Substitutions in an antibody Fv against an elongation factor G domain protein

The target was an elongation factor EFG domain-containing protein from Eubacteriales, possibly a single domain of it. Its site combined a helical patch with neighboring strands, where charged side chains lay among hydrophobic ones.

Target sequence: MAFKIAGSMAFKDAMKKAGGILLEPIMKVIVVVPEDYMGDVIGNINSRRGRIEGMEARSGAQEIRAFVPLSEMFGYATDLRSRTQGRGNYSMEFDHYEQCPKSIQDKVIADAK

Starting antibody Fv: VH: QVQLQESGPGLVKPSETLSLTCTVSGFSISNYGWHWVRQAPGKGLEWLGVIRNGEPPKYNTPFTSRLTISVDTSKNQFSLKLSSVTAADTAVYYCARLPSSALDHWGQGTLVTVSS VL: EIVLTQSPDFQSVTPKEKVTITCRASQSVYYLLHWYQQKPDQSPKLLIKHATTLESGIPSRFSGSGSGTDFTLTINSLEAEDAATYYCQQHLKAPYTFGQGTKLEIK

Modelled complex:
């Protein structure tokens, strides 16, 4: 099931309804930025548990394709704009579900109490 | 468990088309990227191309005019066609899965010999 | 096209020794470099993804380091079963090229 980012509370509600094993939605994210910002954008995607699939050159810019957990996309529009001086943009769509890492599952369960 | 298996003719005549199929079990081919890689006898790995369902394939530059990769979701398979083959196309051909950025599952490989 | 150059092409090594294999990219691939092991007559097997992350089920004697253009695969205490050819691969942009390979043999 695809979830658009609305906030961390909506994500937590969706996760706890999945039953005894927590699954998290993985989003296919496409980021378009000028080449000068590539390193910072790639590093930021990595810090959000993202996995870069690859990149393609576009006219004057670079398209980065990645898979990022929906929960890690909170605040991304603002962060990307700040990091790229307003020159970056992105889109995302649901791709698939994966089991949460144990640390994420434990944190979600603890917060729900 | 995800498994990939290459199938197709082991012998192809020069100038004809090499055609291989990779059958995927244990996972839906509608997700992730699906790659073809080859290895000539005694040589290194050479990336050929990738397809993701619903997207155009990407090909390694020397093969853009000869290579076609396609996906058949109803059979959970993806295929490779390489036209106008020569002896230089003799190789073991592998299919592989890309969940994010690394090839985590590979088929067993199939030797294709191009010979008269 | 991003060219990956491995060093050495071939190395004969004694068991229990530390082995290092390098991979140099012609331009930065950030952390998007992976290492594979291929034993004779077998398919390649993923060892390390994203330069440093050990794949599940791979012995801890394997490790990876580096970022940008310079990467290293290390085998801290070589075992006889590690005789194989090792390849690096980048996945920053297509074509997703491999290094030429480094063959390790046991003395």
């Amino acid at each position: 099931m695809a979830f658009k980012i609305a906030g961390s509370m909506a994500f937590k509600d969706a996760m706890k309804k999945a039953g005894g094993i927590l699954l998290e939605p993985i989003m296919k994210v496409i980021v378009v930025v000028p080449e000068d910002y590539m390193g910072d954008v790639i590093g930021n995607i990595n810090s959000r548990r993202g996995r870069i699939e690859g990149m393609e050159a576009r006219s004057g810019a670079q398209e980065i394709r990645a898979f990022v957990p929906l929960s890690e996309m909170f605040g991304y529009a603002t962060d990307l704009r700040s990091r790229t001086q307003g020159r970056g943009n992105y889109s995302m769509e649901f791709d698939h579900y994966e089991q949460c890492p144990k640390s994420i599952q434990d944190k979600v369960i603890a917060d729900a109490k | 468990q995800v498994q990939l298996q290459e199938s197709g003719p082991g012998l192809v005549k020069p100038s004809e088309t090499l055609s291989l199929t990779c059958t995927v079990s244990g996972f839906s081919i509608s997700n992730y990227g699906w790659h073809w890689v080859r290895q000539a006898p005694g040589k290194g790995l050479e990336w050929l191309g990738v397809i993701r369902n619903g997207e155009p394939p990407k090909y390694n530059t020397p093969f853009t005019s000869r290579l076609t990769i396609s996906v058949d979701t109803s059979k959970n398979q993806f295929s490779l066609k390489l036209s106008s083959v020569t002896a230089a196309d003799t190789a073991v051909y592998y299919c592989a899965r890309l969940p994010s950025s690394a090839l985590d599952h590979w088929g067993q490989g199939t030797l294709v010999t191009v010979s008269s | 096209e991003i060219v990956l150059t491995q060093s050495p092409d071939f190395q004969s090594v004694t068991p229990k020794e530390k082995v290092t294999i390098t991979c140099r990219a012609s331009q930065s691939v950030y952390y998007l470099l992976h290492w594979y092991q291929q034993k004779p007559d077998q398919s390649p097997k993923l060892l390390i993804k994203h330069a440093t992350t050990l794949e599940s089920g791979i012995p801890s004697r394997f490790s990876g380091s580096g970022s940008g253009t310079d990467f290293t695969l290390t085998i801290n205490s070589l075992e006889a079963e590690d005789a194989a050819t090792y390849y690096c691969q980048q996945h920053l942009k297509a074509p997703y090229t491999f290094g030429q390979g480094t063959k390790l043999e046991i003395k």

Every structure and effect on binding described here came from a model's predictions, not from measurement. Residues are numbered sequentially along each chain, and the binder's are marked heavy or light.

Initially, light CDR-L1 covered the target's helical residues M38, G39, I42 and N46, while CDR-L3 met the strand at M55. Heavy CDR-H2 faced target F67 and the charged K28, E56, R65 and D95, and CDR-H3 lay against target R51. Each variant was made from, and compared with, the best design so far, called the incumbent.

Variant 1. Let's talk about light L92Y, in CDR-L3. It was predicted to hurt binding. The leucine had rested against target M55, and their backbones had shared a hydrogen bond. Tyrosine has the same backbone, so its larger, rigid ring was the likelier problem, but the variant could not be placed reliably enough to confirm that.

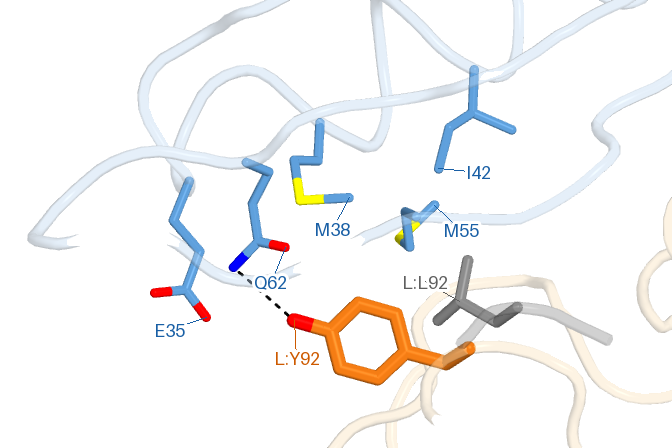
Light L92Y near target M38, I42 and M55, with the old side chain gray, the new one orange and target residues blue. Each close-up shows one of several predicted models, with close polar atoms joined by dashes; some don't hold up in repeat predictions, and the text doesn't count them.

Variant 2. Consider light Y30H, in CDR-L1. Relative to the incumbent, predicted affinity was lowered. The tyrosine had lain across target M38, G39 and I42, where glycine's lack of a side chain leaves room for a broad ring. The smaller, more polar histidine may have covered this patch less well, although its own position was uncertain.

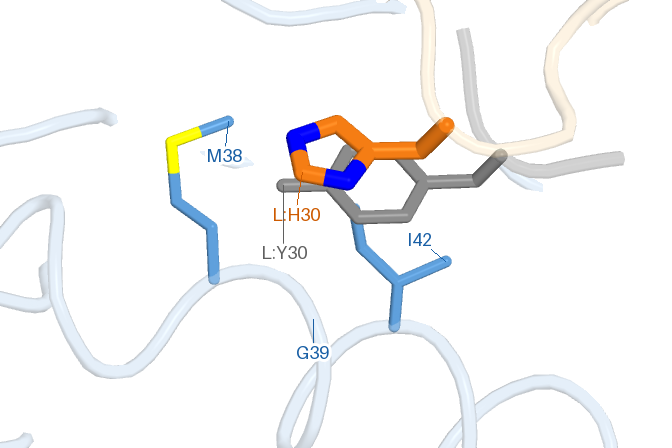
Light Y30H beside target M38, G39 and I42.

Variant 3. Heavy E55A, in CDR-H2, was likely detrimental to binding relative to the incumbent. The glutamate had formed salt bridges with target K28 and R65. No dependable pose emerged, but alanine offers neither a negative charge nor much surface to these long, basic side chains, which plausibly explained the loss.

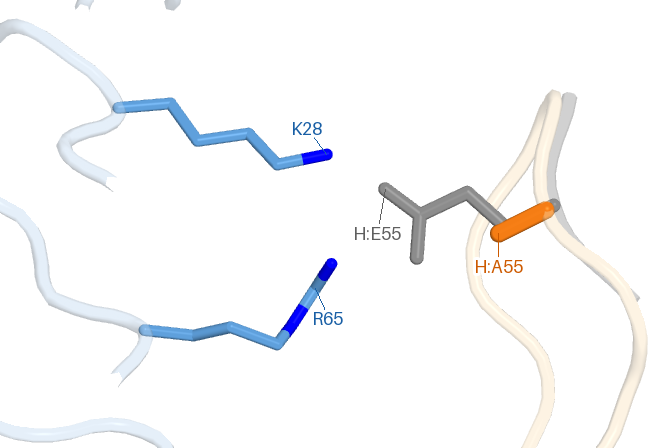
Heavy E55A, laid onto the incumbent's pose, with target K28 and R65.

Variant 4. Applied to the incumbent, heavy R52Y with light Y30I disfavored binding in the model. Heavy R52, in CDR-H2, had paired with target D95 and leaned on F67, despite the nearby positive charges of K28 and R65. Tyrosine would relieve that repulsion but forfeit the salt bridge, while isoleucine at light 30 removed the ring covering the helix. The new contacts were unresolved, and neither substitution could be blamed alone.

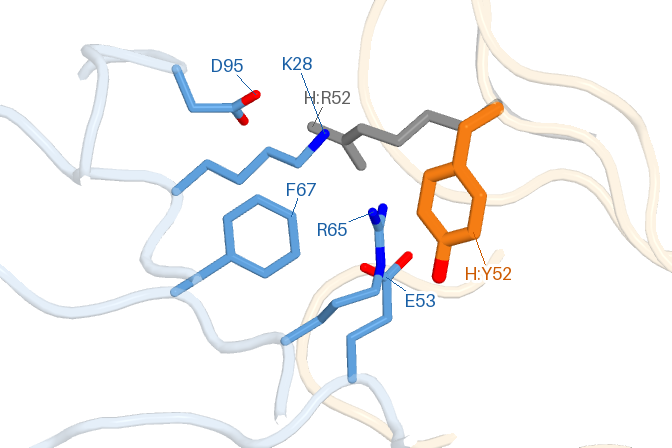
Heavy R52Y, superimposed on the incumbent's pose, with target K28, R65, F67 and D95.

Variant 5. Let's talk about light Y30H together with light L92T. The pair was predicted to hurt binding. Both reduced hydrophobic surface, the first opposite the target's helix and the second opposite target M55, and the model settled on no clear arrangement. Because light Y30H had already fared poorly alone, this said little about threonine.

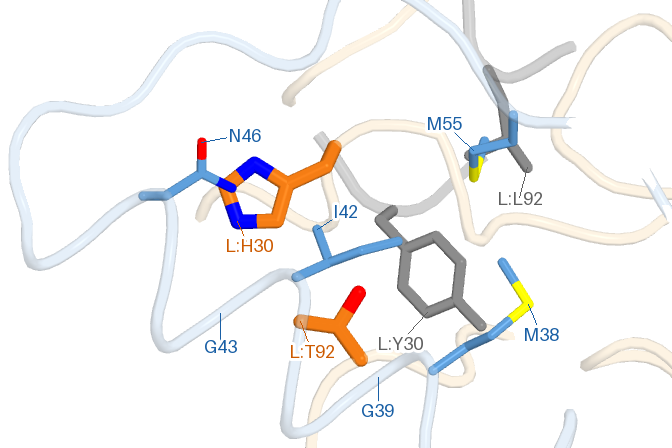
Light Y30H and L92T with target M38, G39, I42 and M55.

Variant 6. Consider light H91N, in CDR-L3. Predicted affinity was probably lowered. The histidine had only grazed target E53 and G54, and the asparagine could not be located with confidence, so the contacts did not explain this tentative result.

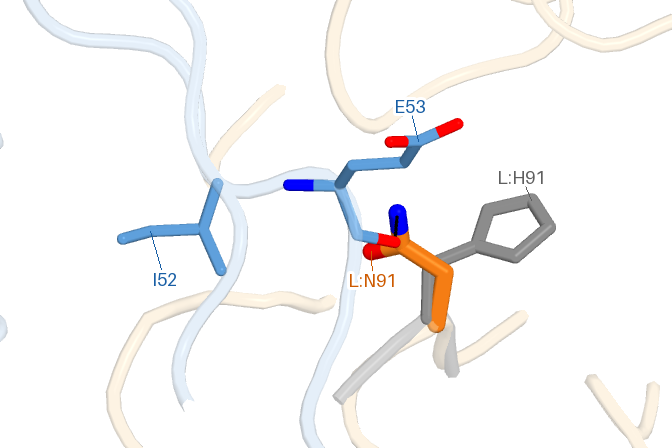
Light H91N near target I52 and E53.

Variant 7. The combination of heavy Y32V, heavy E55H and light L92Y was expected to be detrimental to binding. Heavy Y32, in CDR-H1, had lain against target H96 and hydrogen-bonded to it, something valine's side chain cannot do. Histidine gave up the charge that had attracted target K28 and R65, and light L92Y had already been unfavorable alone. With no trustworthy pose, the effects could not be separated. The starting design remained the incumbent.

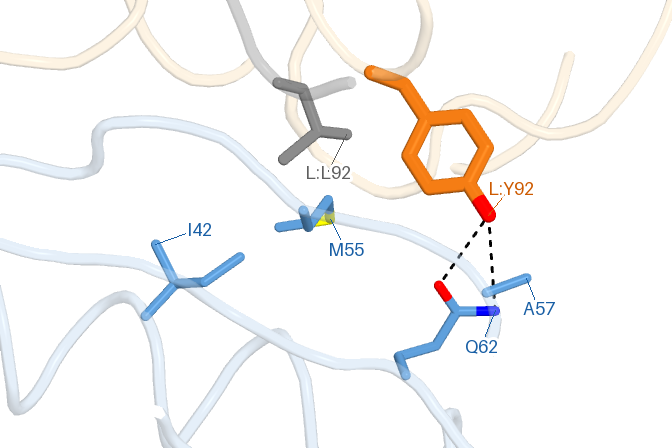
Light L92Y with target I42, M55, A57 and Q62.

Variant 8. Applied to the incumbent, light Y96F, in CDR-L3, favored predicted binding. The tyrosine had brushed target E53 and G54, and phenylalanine brushed only E53. Such faint contacts did not account for the gain. One possibility is that deleting the hydroxyl spared a polar group from burial without a good partner. This variant became the incumbent.

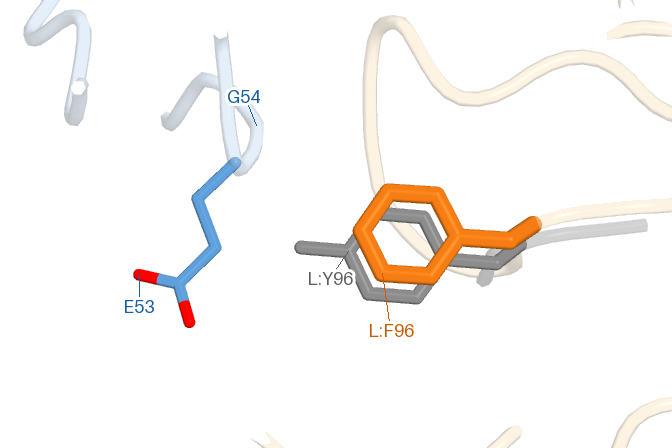
Light Y96F beside target E53 and G54.

Variant 9. Let's talk about heavy S100R, in CDR-H3. It was predicted to hurt binding severely. Serine had sat against target R51. Arginine kept that contact, reached target F67 and formed a salt bridge with E98, while light H50 gained contact with target R51. These additions did not explain so large a loss. Perhaps confining a bulky positive side chain beside the target's own arginine cost more than the salt bridge returned.

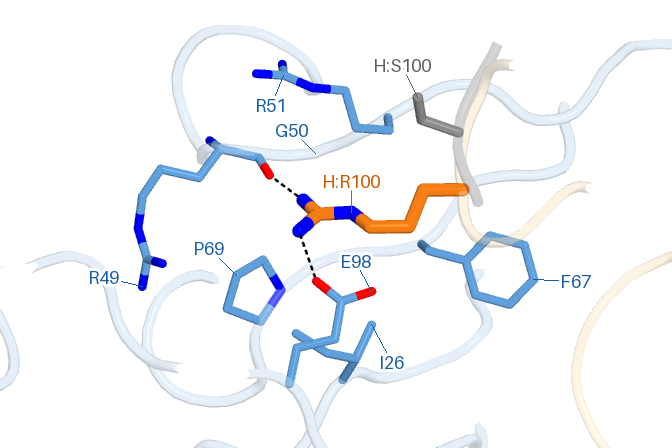
Heavy S100R among target R49, R51, F67 and E98.

Variant 10. Consider heavy E55W with light Y31I. Relative to the incumbent, computed affinity was raised. Tryptophan exchanged the salt bridges to target K28 and R65 for packing against both residues and F67. Unlike alanine, its broad ring can lie along lysine and arginine side chains, which may have compensated for the missing charge. In CDR-L1, isoleucine preserved the tyrosine's contacts with target I42 and N46. Nearby, light L32 now reached target I42 and light H50 hydrogen-bonded to target N46, although heavy Y32 lost its packing against target H96. Neither substitution could be credited alone, and both were carried forward.

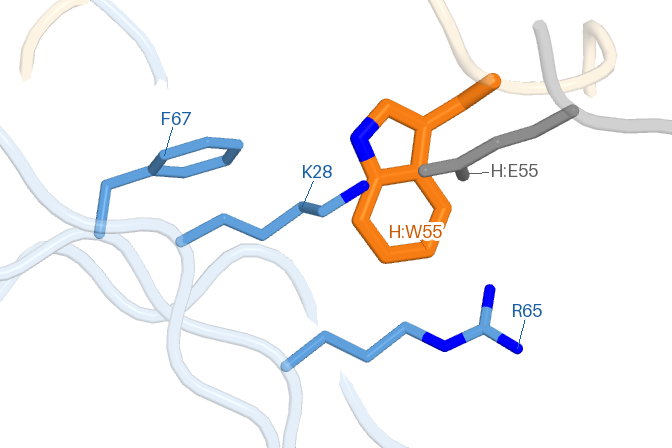
Heavy E55W with target K28, R65 and F67.

Variant 11. Heavy G33F with heavy P99F was likely detrimental to binding relative to the new incumbent. In CDR-H1, glycine had made no consistent target contact, whereas phenylalanine met E53 and F67. In CDR-H3, proline's backbone hydrogen bond to target R51 gave way to packing by the new ring. Meanwhile, light I31 lost contact with target I42, and light K93 with target M55, suggesting that the added bulk shifted how the Fv sat.

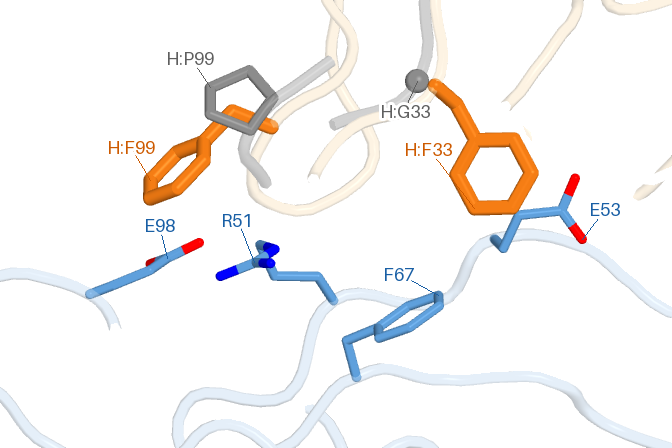
Heavy P99F and G33F with target R51, E53, F67 and E98.

Variant 12. Applied to the incumbent, heavy G33F alone was roughly binding-neutral in the model. The ring again lay against target E53 and F67, but heavy S101 lost its hydrogen bond to the backbone of target I52, and the two changes may have canceled out. The comparison pointed to heavy P99F as the costly addition in variant 11. The incumbent was retained.

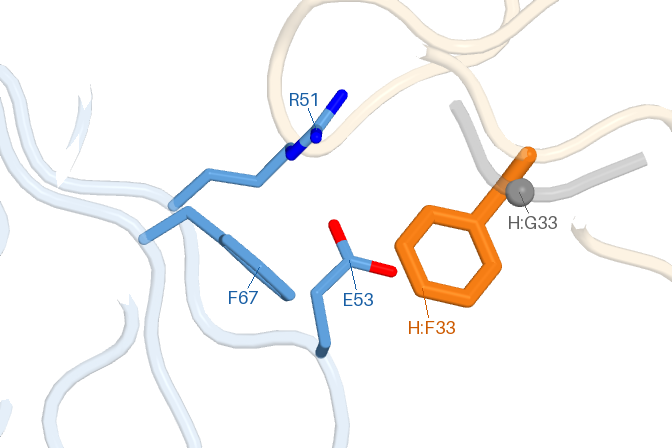
Heavy G33F near target R51, E53 and F67.

Variant 13. Let's talk about heavy L98Y, heavy S101Y and light Y30H. Together they were predicted to hurt binding. In CDR-H3, heavy L98 had scarcely reached target R51 and E53, whereas tyrosine pressed against I52 and E53 and hydrogen-bonded to the I52 backbone. Heavy S101Y surrendered the serine's bond to that same backbone and rested on target G50 instead. Light H30 still touched target M38, G39 and I42, but given variant 2, it may have contributed to the loss.

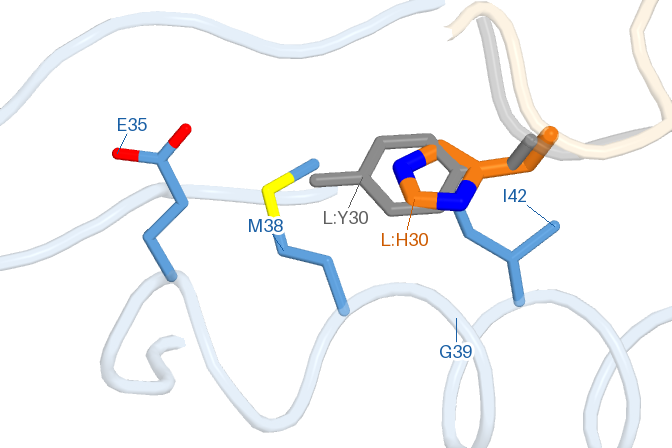
Light Y30H with target E35, M38, G39 and I42.

Variant 14. Consider heavy L98K. Predicted affinity was sharply lowered. Leucine had made only glancing contact with target R51 and E53, and the variant yielded no reliable complex. Although lysine could in principle pair with target E53, it may instead have buried a charge, repelled target R51 or disturbed the shape of CDR-H3.

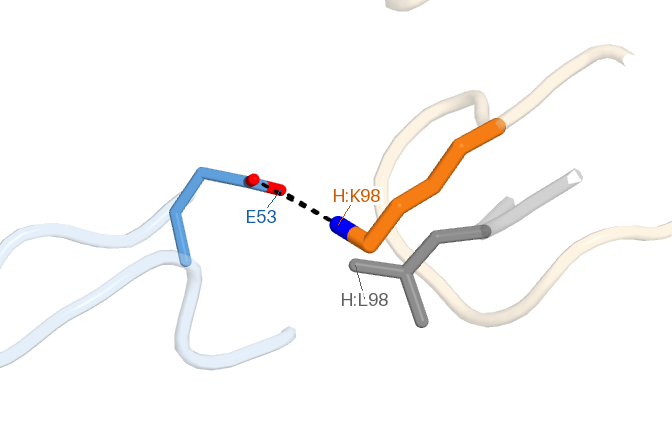
Heavy L98K near target E53.

Variant 15. The combination of heavy G33F, W55E and P99F was likely beneficial for binding relative to the incumbent. As before, heavy F33 added packing against target E53 and F67, and heavy F99 traded a backbone hydrogen bond for packing against target R51. The restored glutamate replaced tryptophan's broad contact with a salt bridge to target R65. Heavy K58 gained a salt bridge to target E53 and no longer lay near R65, although heavy R52 now did, and light I31 lost contact with target I42. Only heavy 55 distinguished this sequence from variant 11, so glutamate was preferred to tryptophan once both phenylalanines were present, perhaps because all three rings crowded the area around target F67. This variant became the incumbent.

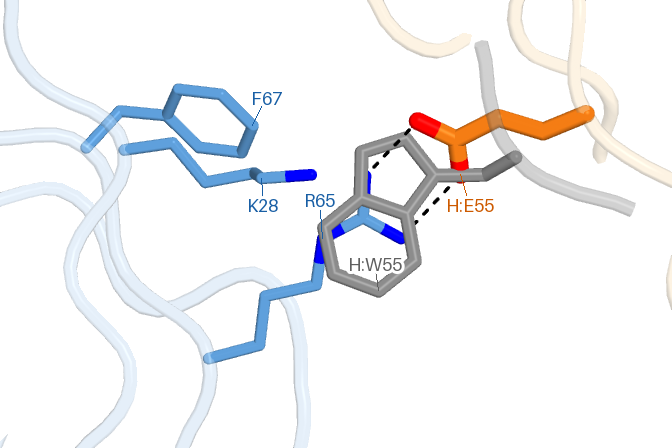
Heavy W55E with target K28, R65 and F67.

Variant 16. Applied to the incumbent, heavy N31T, K58D and F99E strongly disfavored predicted binding. Heavy N31, in CDR-H1, had touched target H96. Heavy K58, in CDR-H2, had bridged target E53 and E56, which aspartate would be expected to repel. Glutamate at heavy 99 offered target R51 an opposite charge but removed the ring lying against it. The charge reversal was a plausible culprit, though the pose was uncertain and none of these substitutions was tested alone.

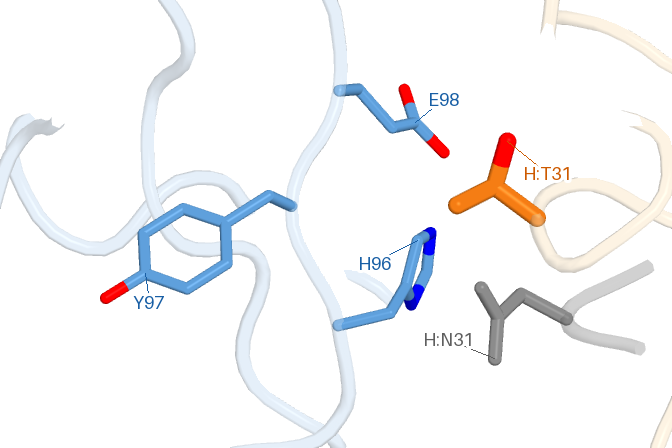
Heavy N31T near target H96, Y97 and E98.

Variant 15 was the best overall, carrying heavy G33F and P99F and light Y31I and Y96F relative to the start. It was predicted to bind far better than the starting design, with moderate confidence in its modelled interface.

Final design: VH: QVQLQESGPGLVKPSETLSLTCTVSGFSISNYFWHWVRQAPGKGLEWLGVIRNGEPPKYNTPFTSRLTISVDTSKNQFSLKLSSVTAADTAVYYCARLFSSALDHWGQGTLVTVSS VL: EIVLTQSPDFQSVTPKEKVTITCRASQSVYILLHWYQQKPDQSPKLLIKHATTLESGIPSRFSGSGSGTDFTLTINSLEAEDAATYYCQQHLKAPFTFGQGTKLEIK

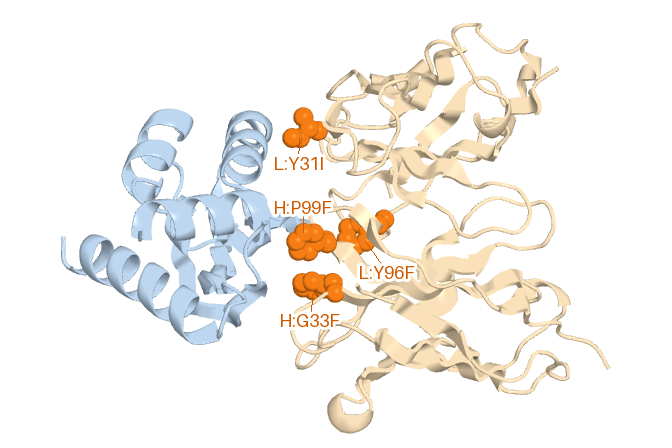
The final complex, with the target pale blue, the binder pale orange and side chains that differ from the start as orange spheres.

On the light chain, the predictions favored hydrophobic cover for the target's helix and adjoining strand: an aromatic Y30 over target M38, G39 and I42, L32 against target I42 and I52, and L92 against target M55, with a backbone hydrogen bond. Light I31 and a hydrogen-bonding H50 met target N46, and phenylalanine was preferred to tyrosine at light 96.

On the heavy chain, they favored complementary charges, with R52 facing target D95, E55 facing target R65, and K58 facing target E53 and E56. Rings at heavy 33 and 99 covered target E53, F67 and R51, while the small, polar heavy S101 bonded to the backbone of target I52. Heavy N31 and Y32 reached target H96 and E98.

The predictions argued most strongly against lysine at heavy 98, arginine at heavy 100, and the combination that put acids at heavy 58 and 99. They also disfavored histidine at light 30, tyrosine at light 92 and alanine at heavy 55. Aromatic bulk depended on its neighbors: the paired phenylalanines were favored with glutamate at heavy 55 and disfavored with tryptophan there.